# Mutations in a minibinder against a CheY-like receiver domain-containing protein

The target is a CheY-like receiver domain-containing protein from *Owenweeksia hongkongensis*.

Target sequence: MNQGNSQHKLDVSEKLLILLVDDNDALNFLHKKLCAINLPDAEVISFENGRLALDYLNRNSKFLEKQEVLILLDIRMPVMDGWSFLKEIEGGGLSAQHSIVMLTSSTSKLDREKAMSYPFVMGYLEKPLRGFQLQELADAFNKVHRN

Starting binder sequence: LRRLRRRLERIIRALYRNLRRFLRLYQRAKAAPPGSREQRRTLRQIRRVQRTINRLFRRAAGVRAAIAEAEAQ

The predicted pose of the binder on its target:
Amino acid sequence: MNQGNSQHKLDVSEKLLILLVDDNDALNFLHKKLCAINLPDAEVISFENGRLALDYLNRNSKFLEKQEVLILLDIRMPVMDGWSFLKEIEGGGLSAQHSIVMLTSSTSKLDREKAMSYPFVMGYLEKPLRGFQLQELADAFNKVHRN
Amino acid sequence: LRRLRRRLERIIRALYRNLRRFLRLYQRAKAAPPGSREQRRTLRQIRRVQRTINRLFRRAAGVRAAIAEAEAQ
Repeated sequence: MNQGNSQHKLDVSEKLLILLVDDNDALNFLHKKLCAINLPDAEVISFENGRLALDYLNRNSKFLEKQEVLILLDIRMPVMDGWSFLKEIEGGGLSAQHSIVMLTSSTSKLDREKAMSYPFVMGYLEKPLRGFQLQELADAFNKVHRN
Repeated sequence: LRRLRRRLERIIRALYRNLRRFLRLYQRAKAAPPGSREQRRTLRQIRRVQRTINRLFRRAAGVRAAIAEAEAQ
């Protein structure tokens, strides 16, 4: 049977799309490279604010139904901050299929609790992302992906 | 094949070293007064480290391609 070659090349559910939503160009460079090391098969796209990321999700919603999407979301950004982005995801009819991990400079316990009160927020990490944290994300994602 | 995997491991370790250096330089540049000589110097060092990281990534990609080819044998 042709399962190995055909399934691997045509199985879009195994391709991870990572959205970096953060206005910091230096950290976006760092995080893109860390992702490339730890998740070499993932595609990474950065957005400098929540509005741009939300527009992308809305414009591509049908295509993204077939994608595994992980969103790394900062809180403080111009135009649309992380809180406003979370509210739009919650109230705007976007699929709960998107997994969000907060990646932010805030160490506030209240901010962490607020973020984690959203059922589609699966984690809260302090930026900049460390290699071991990205490996933990990869392991968690592989577990969900395989299940 | 063993040699290629060891070469890839060495490149990955070099990438992590340079990413940590990038992070330290980023934090130093952020802490420096805006427009200061210290900040400008640190930004130049960041650009050098970025070029090194990009070069290492290209080398890693080449080694990964060679590994994939060898495994198809």

All structures and binding outcomes here are computed predictions, and none has been tested by experiment.

## Variant 1: L15K + Y26I

With L15K + Y26I, predicted binding to the target drops below that of the starting sequence, which remains the working design. Both mutations lie in the binder's first helix: one puts a positive charge in place of hydrophobic Leu15, and the other removes the ring and hydroxyl of Tyr26. Neither sequence docks reliably in the model, so no contact explains the drop.

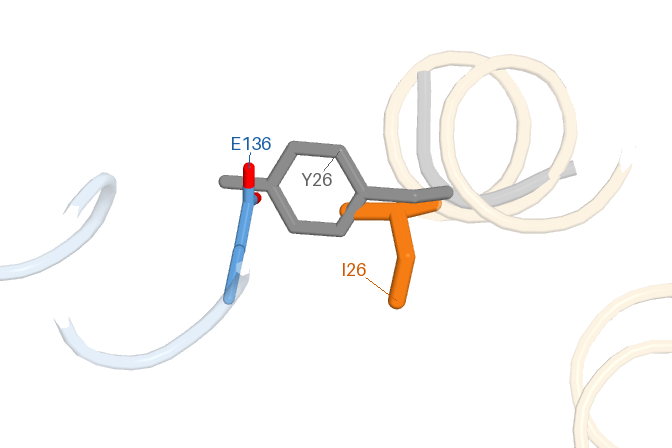
Y26I near target Glu136, with the earlier binder overlaid on the new pose; in all close-ups the old side chain is gray, the new one orange and target residues blue. These views use one predicted model apiece and draw its polar contacts as dashes; the description keeps to bonds found in a majority of the models.

## Variant 2: Q50K

The Q50K variant is predicted to bind about as strongly as the working design and is not adopted. Gln50, in the binder's second helix, becomes another long polar residue, now positively charged. The binder's placement is uncertain both before and after, so this says little about what the position prefers.

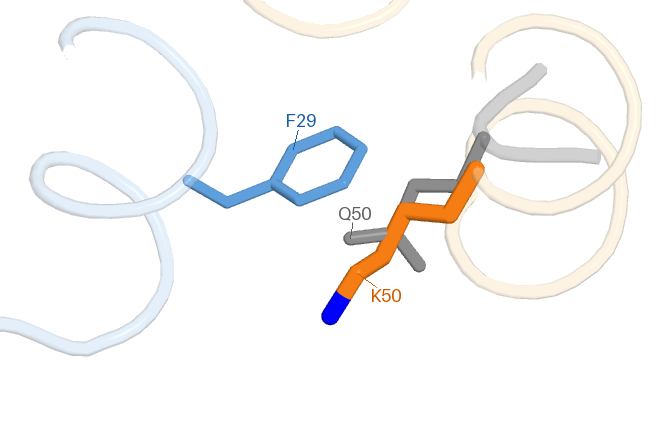
Close-up of Q50K with target Phe29.

## Variant 3: L15W + L23Y

Introducing L15W + L23Y lowers the binder's predicted affinity, and the pair is set aside. Two first-helix leucines become larger, more rigid aromatic residues. The added bulk yields no dependable binding geometry, and the loss cannot be assigned to either mutation.

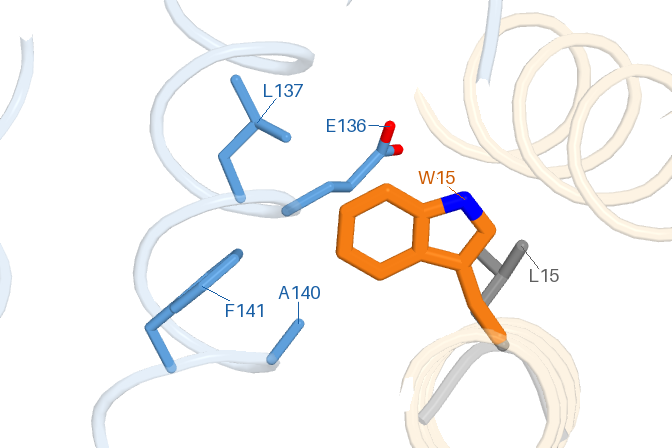
L15W with target Glu136, Leu137, Ala140 and Phe141, the earlier binder overlaid on the new pose.

## Variant 4: F22M

With F22M, binding falls in the model, and the working design keeps Phe22. Methionine leaves this first-helix position hydrophobic but trades a flat ring for a flexible chain. The ring's shape may matter, although no trustworthy contacts are available to support that inference.

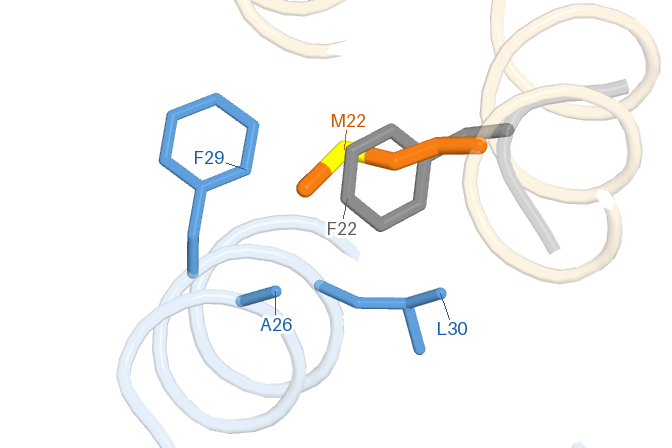
Close-up of F22M with target Ala26, Phe29 and Leu30.

## Variant 5: F22W + R64M

The F22W + R64M variant is expected to bind less strongly than the working design and is discarded. It enlarges the ring at binder position 22 and removes the charge of Arg64 in the second helix. Docking remains unresolved, and either mutation could be responsible.

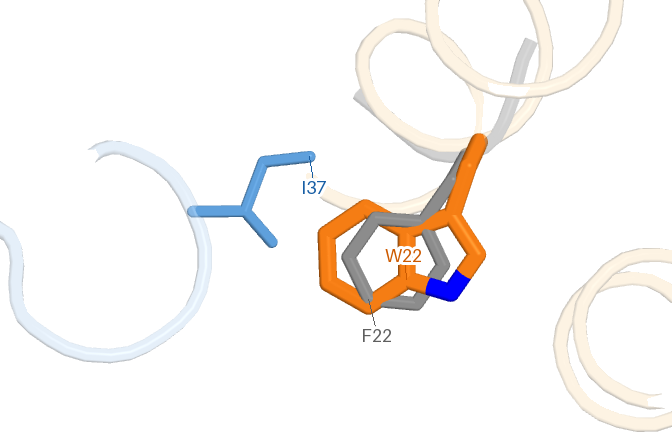
F22W with target Ile37, the earlier binder overlaid on the new pose.

## Variant 6: L23A

Introducing L23A reduces computed affinity, so the binder retains Leu23. Alanine favors helices but offers only a methyl group for packing. Lost side-chain surface is a plausible cause, though the model does not place either binder firmly enough to show it.

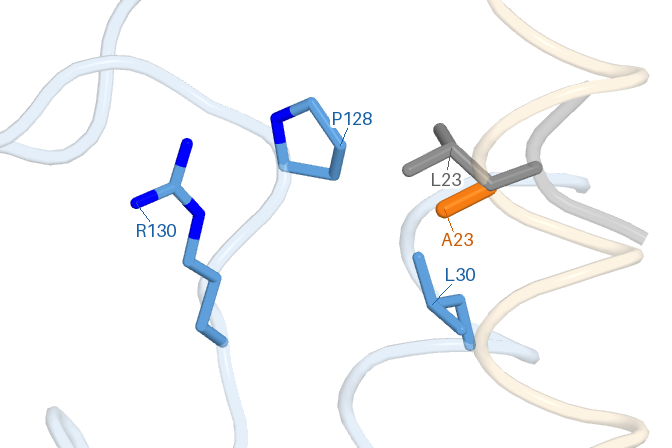
Close-up of L23A with target Leu30, Pro128 and Arg130.

## Variant 7: L19Y

With L19Y, modelled binding declines, and the working design is unchanged. Leu19, midway along the binder's first helix, gives way to a longer aromatic side chain with a polar tip. There is no credible arrangement of the complex from which to read a cause.

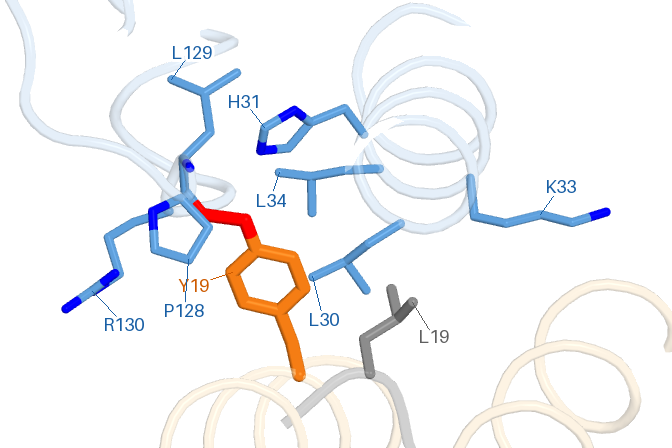
Close-up of L19Y with target Leu30, His31, Lys33, Leu34, Pro128, Leu129 and Arg130.

## Variant 8: L19Y + N54Y

The L19Y + N54Y variant is predicted to bind more weakly than the working design and is not kept. It adds a second tyrosine in place of the small polar Asn54 on the binder's second helix, and its orientation is again uncertain. Because L19Y is unfavorable alone, the result shows only that N54Y fails to rescue it.

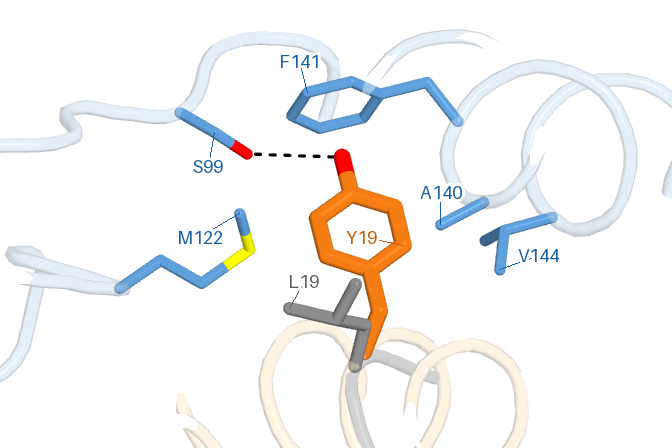
L19Y with target Ser99, Met122, Ala140, Phe141 and Val144, the earlier binder overlaid on the new pose.

## Variant 9: L19V

Introducing L19V lowers expected affinity, and binder Leu19 stays. Valine is shorter than leucine, and its branching next to the backbone is less suited to a helix. With a larger and a smaller replacement both faring worse, leucine's size and shape may suit this position, but no reliable contacts yet bear this out.

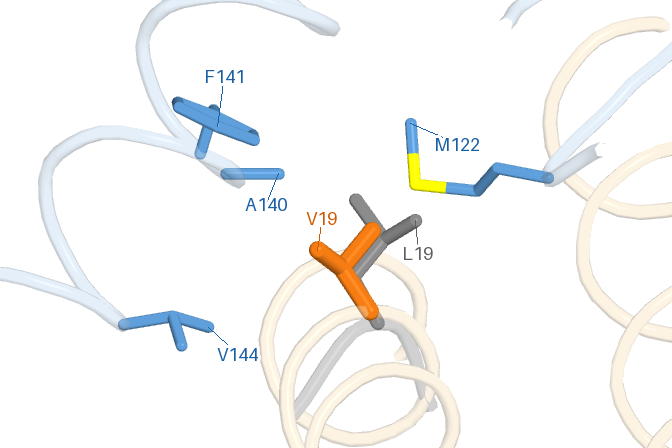
L19V with target Met122, Ala140, Phe141 and Val144, the earlier binder overlaid on the new pose.

## Variant 10: R64L

With R64L, binding drops in the model, and the working design keeps Arg64. Leucine has neither the reach nor the hydrogen-bond donors of arginine. Either property could matter at this second-helix position, but the uncertain docking leaves the question open.

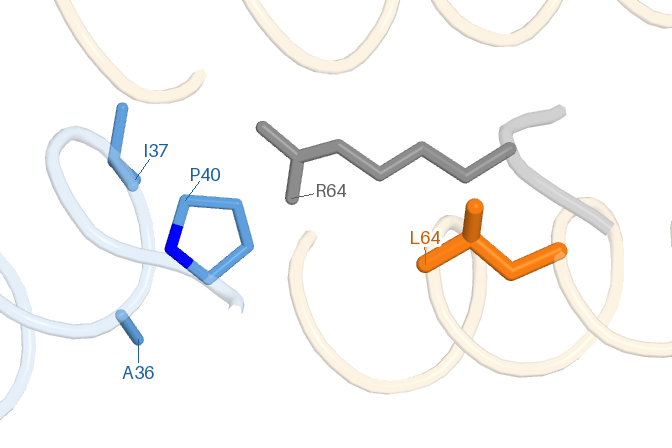
Close-up of R64L with target Ala36, Ile37 and Pro40.

## Variant 11: L15M

The L15M variant is predicted to bind more strongly than the working design and replaces it. The complex now has a well-defined geometry, in which binder Met15 rests against Ile37 on a target helix. Methionine is hydrophobic like leucine but unbranched and more flexible, which may let it fit around the branched isoleucine. This reading is compatible with the losses for charged lysine and bulky tryptophan here, though each came with a second mutation.

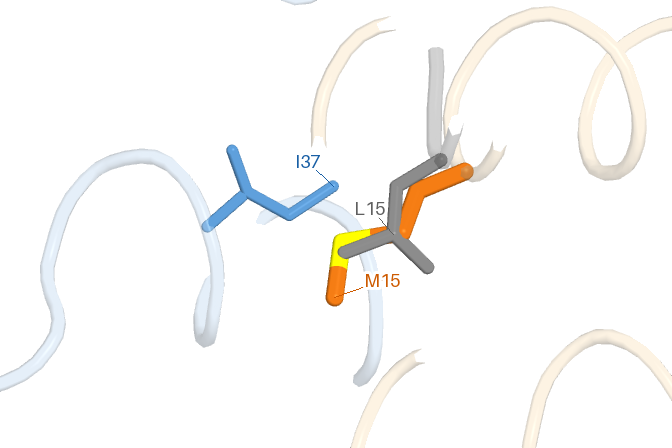
Close-up of L15M with target Ile37.

## Variant 12: F22Y + L23Y

Introducing F22Y + L23Y raises predicted affinity, and both mutations join L15M in the working design. Binder Phe22 lies against target Ala26 and Phe29. Tyr22 preserves that packing, extends it to Leu30 and forms a hydrogen bond with the backbone of Ala26. One helical step along, binder Leu23 touches the target's loop residue Pro128, whereas Tyr23 also reaches target Leu27 and Leu30.

Tyrosine seems suited to this patch because its ring covers nonpolar surface while its hydroxyl can pair with a polar group. Neither mutation is tested alone, so the gain belongs to the pair. L23Y also appears in the unfavorable L15W + L23Y variant, so it does not guarantee improvement in every background.

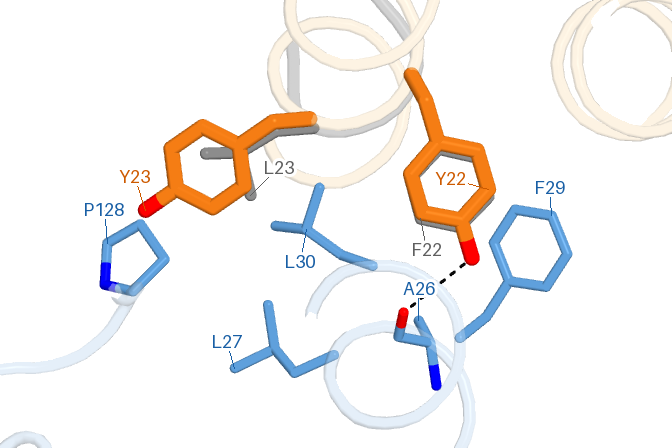
Close-up of F22Y + L23Y with target Ala26, Leu27, Phe29, Leu30 and Pro128.

## Variant 13: F57D

With F57D, predicted binding rises sharply, and the mutation is carried forward. Phe57, on the binder's second helix, lies over target Lys33, Ala36 and Ile37. Asp57 gives up that packing and forms a salt bridge with Lys33. A phenyl ring can cover the hydrocarbon stem of a lysine, but a carboxylate complements its charged end, which probably matters more here.

Other contacts shift too. Binder Asn54 now meets target Phe29, and binder Arg64 lies against target Pro40 and donates a hydrogen bond to the backbone of Ile37. Binder Tyr23 loses touch with target Leu30. Removing the bulky ring may let the second helix settle more closely, so the gain need not come from the salt bridge alone.

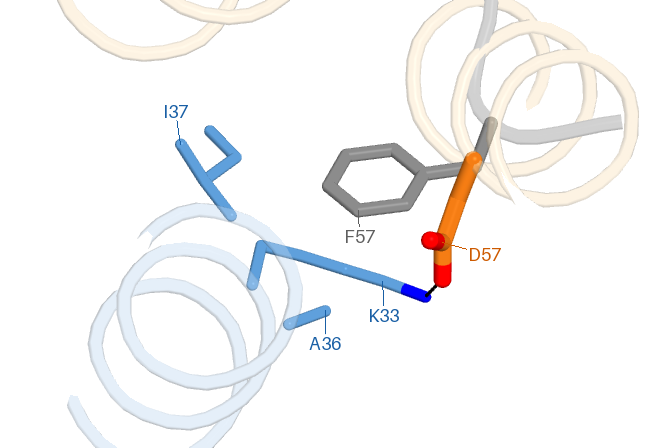
Close-up of F57D with target Lys33, Ala36 and Ile37.

## Variant 14: L19Y

The L19Y variant, made this time in the Asp57-containing background, is predicted to bind far less strongly than the working design and is rejected. Binder Leu19 nestles against target Leu30 and Lys33, whereas with Tyr19 the model no longer finds a dependable docked arrangement. The site probably fits leucine closely: tyrosine would crowd it and valine would underfill it, consistent with every replacement tried here.

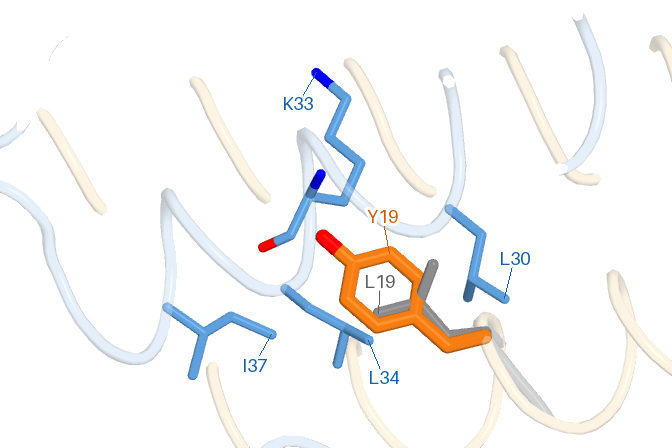
L19Y with target Leu30, Lys33, Leu34 and Ile37, the variant overlaid on the earlier design's pose.

## Variant 15: Y16F + Y22R

Introducing Y16F + Y22R greatly lowers computed affinity, and neither mutation is retained. Binder Tyr16, in the first helix, packs against target Leu34 and Ile37 and hydrogen-bonds to Asn38; phenylalanine keeps the ring but lacks the hydroxyl. Arg22 puts a flexible, charged chain where binder Tyr22 covers target Ala26, Phe29 and Leu30 and bonds to the Ala26 backbone. The variant has no well-defined binding geometry. Both the missing hydroxyl and the charge on a nonpolar patch could contribute, and their effects cannot be separated.

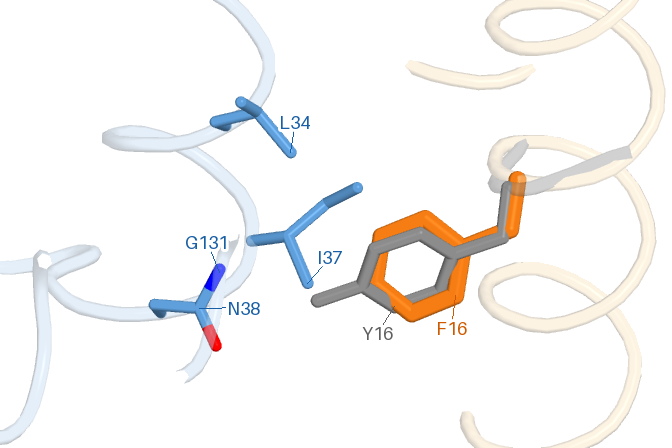
Y16F with target Leu34, Ile37, Asn38 and Gly131, the variant overlaid on the earlier design's pose.

## Variant 16: Y16W + I53Q

With Y16W + I53Q, binding falls steeply in the model, and the working design stands. Binder Trp16 still packs against target Leu34 and Ile37, but the hydrogen bond to Asn38 is gone. On the second helix, Gln53 touches target Phe29 and Lys33 just as Ile53 does, while neighboring binder Asn54 loses its contact with Phe29.

Keeping the same packing partners is thus not enough. A polar amide may cover Phe29 less well than isoleucine does, and both unfavorable variants at position 16 lack the tyrosine hydroxyl. Each explanation is tentative, because neither position is mutated alone.

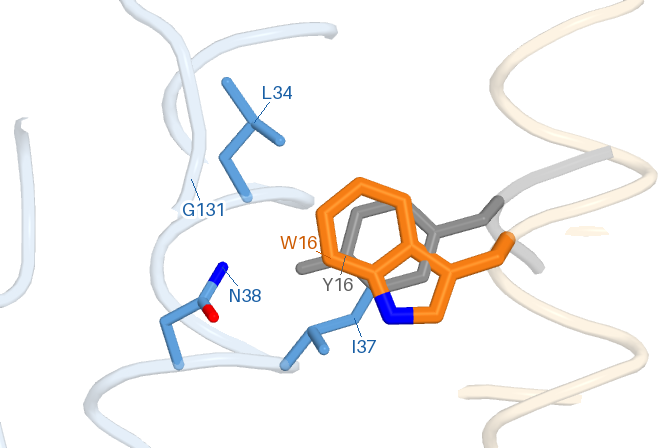
Close-up of Y16W with target Leu34, Ile37, Asn38 and Gly131.

## Variant 17: R64S

The R64S variant is expected to bind much more weakly than the working design and is not adopted. Binder Arg64 reaches the backbone of target Ile37 and rests against Pro40 in the following loop; with Ser64, the binder's placement becomes uncertain. Serine can donate a hydrogen bond but is probably too short to span this gap. The position appears to need length together with a polar donor, which also fits the earlier losses with leucine and, in a double mutant, methionine.

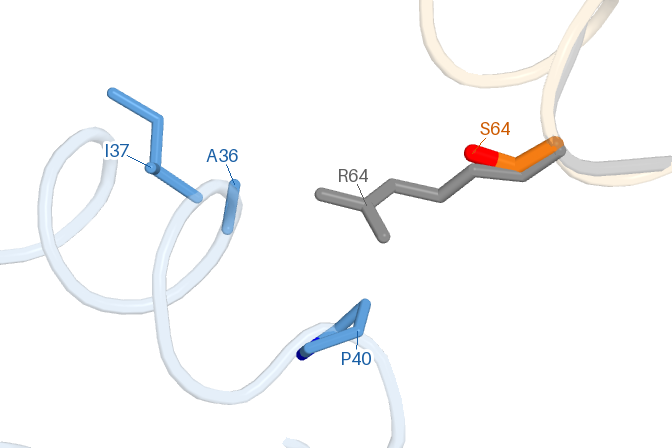
R64S with target Ala36, Ile37 and Pro40, the variant overlaid on the earlier design's pose.

## Final design: L15M + F22Y + L23Y + F57D

The best design overall is variant 13. It is predicted to bind far more strongly than the starting sequence, with a confidently modelled interface.

Final binder sequence: LRRLRRRLERIIRAMYRNLRRYYRLYQRAKAAPPGSREQRRTLRQIRRVQRTINRLDRRAAGVRAAIAEAEAQ

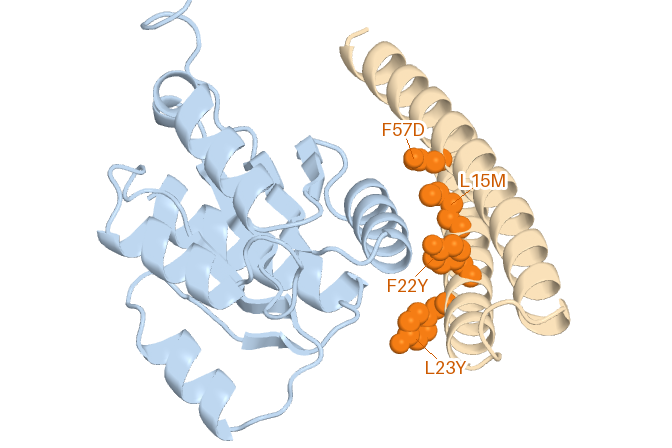
The whole final complex, with the target pale blue, the binder pale orange and side chains that differ from the start as orange spheres.

## What the predictions favor against this target

The predictions favor a binder that covers the target's helical surface from Ala26 to Asn38 with well-fitted nonpolar groups and supplies polar partners at specific points. On the binder's first helix, this means flexible methionine at position 15 against target Ile37, and leucine at 19 against Leu30 and Lys33. Tyrosines combine packing with hydrogen bonding at binder positions 16 (bonding to target Asn38), 22 (to the Ala26 backbone) and 26 (to Asn24, while covering Ala26 and Leu27). Binder Tyr23 extends the surface to target Leu27 and Pro128. Support for the individual tyrosines comes from modelled contacts and paired mutations.

On the second helix, the predictions favor aspartate at position 57 opposite target Lys33, and long, hydrogen-bonding arginine at 64 by the Ile37 backbone and Pro40. Binder Gln50, Ile53 and Asn54 surround target Phe29, with Ile53 also touching Lys33 and Asn54 hydrogen-bonding to it.

Single mutations argue against tyrosine or valine at binder position 19, methionine at 22, alanine at 23, phenylalanine at 57, and short or nonpolar residues at 64. Paired mutations suggest, less firmly, avoiding charge or great bulk at 15 and 22, a polar residue at 53, and the loss of tyrosine at 16 or 26.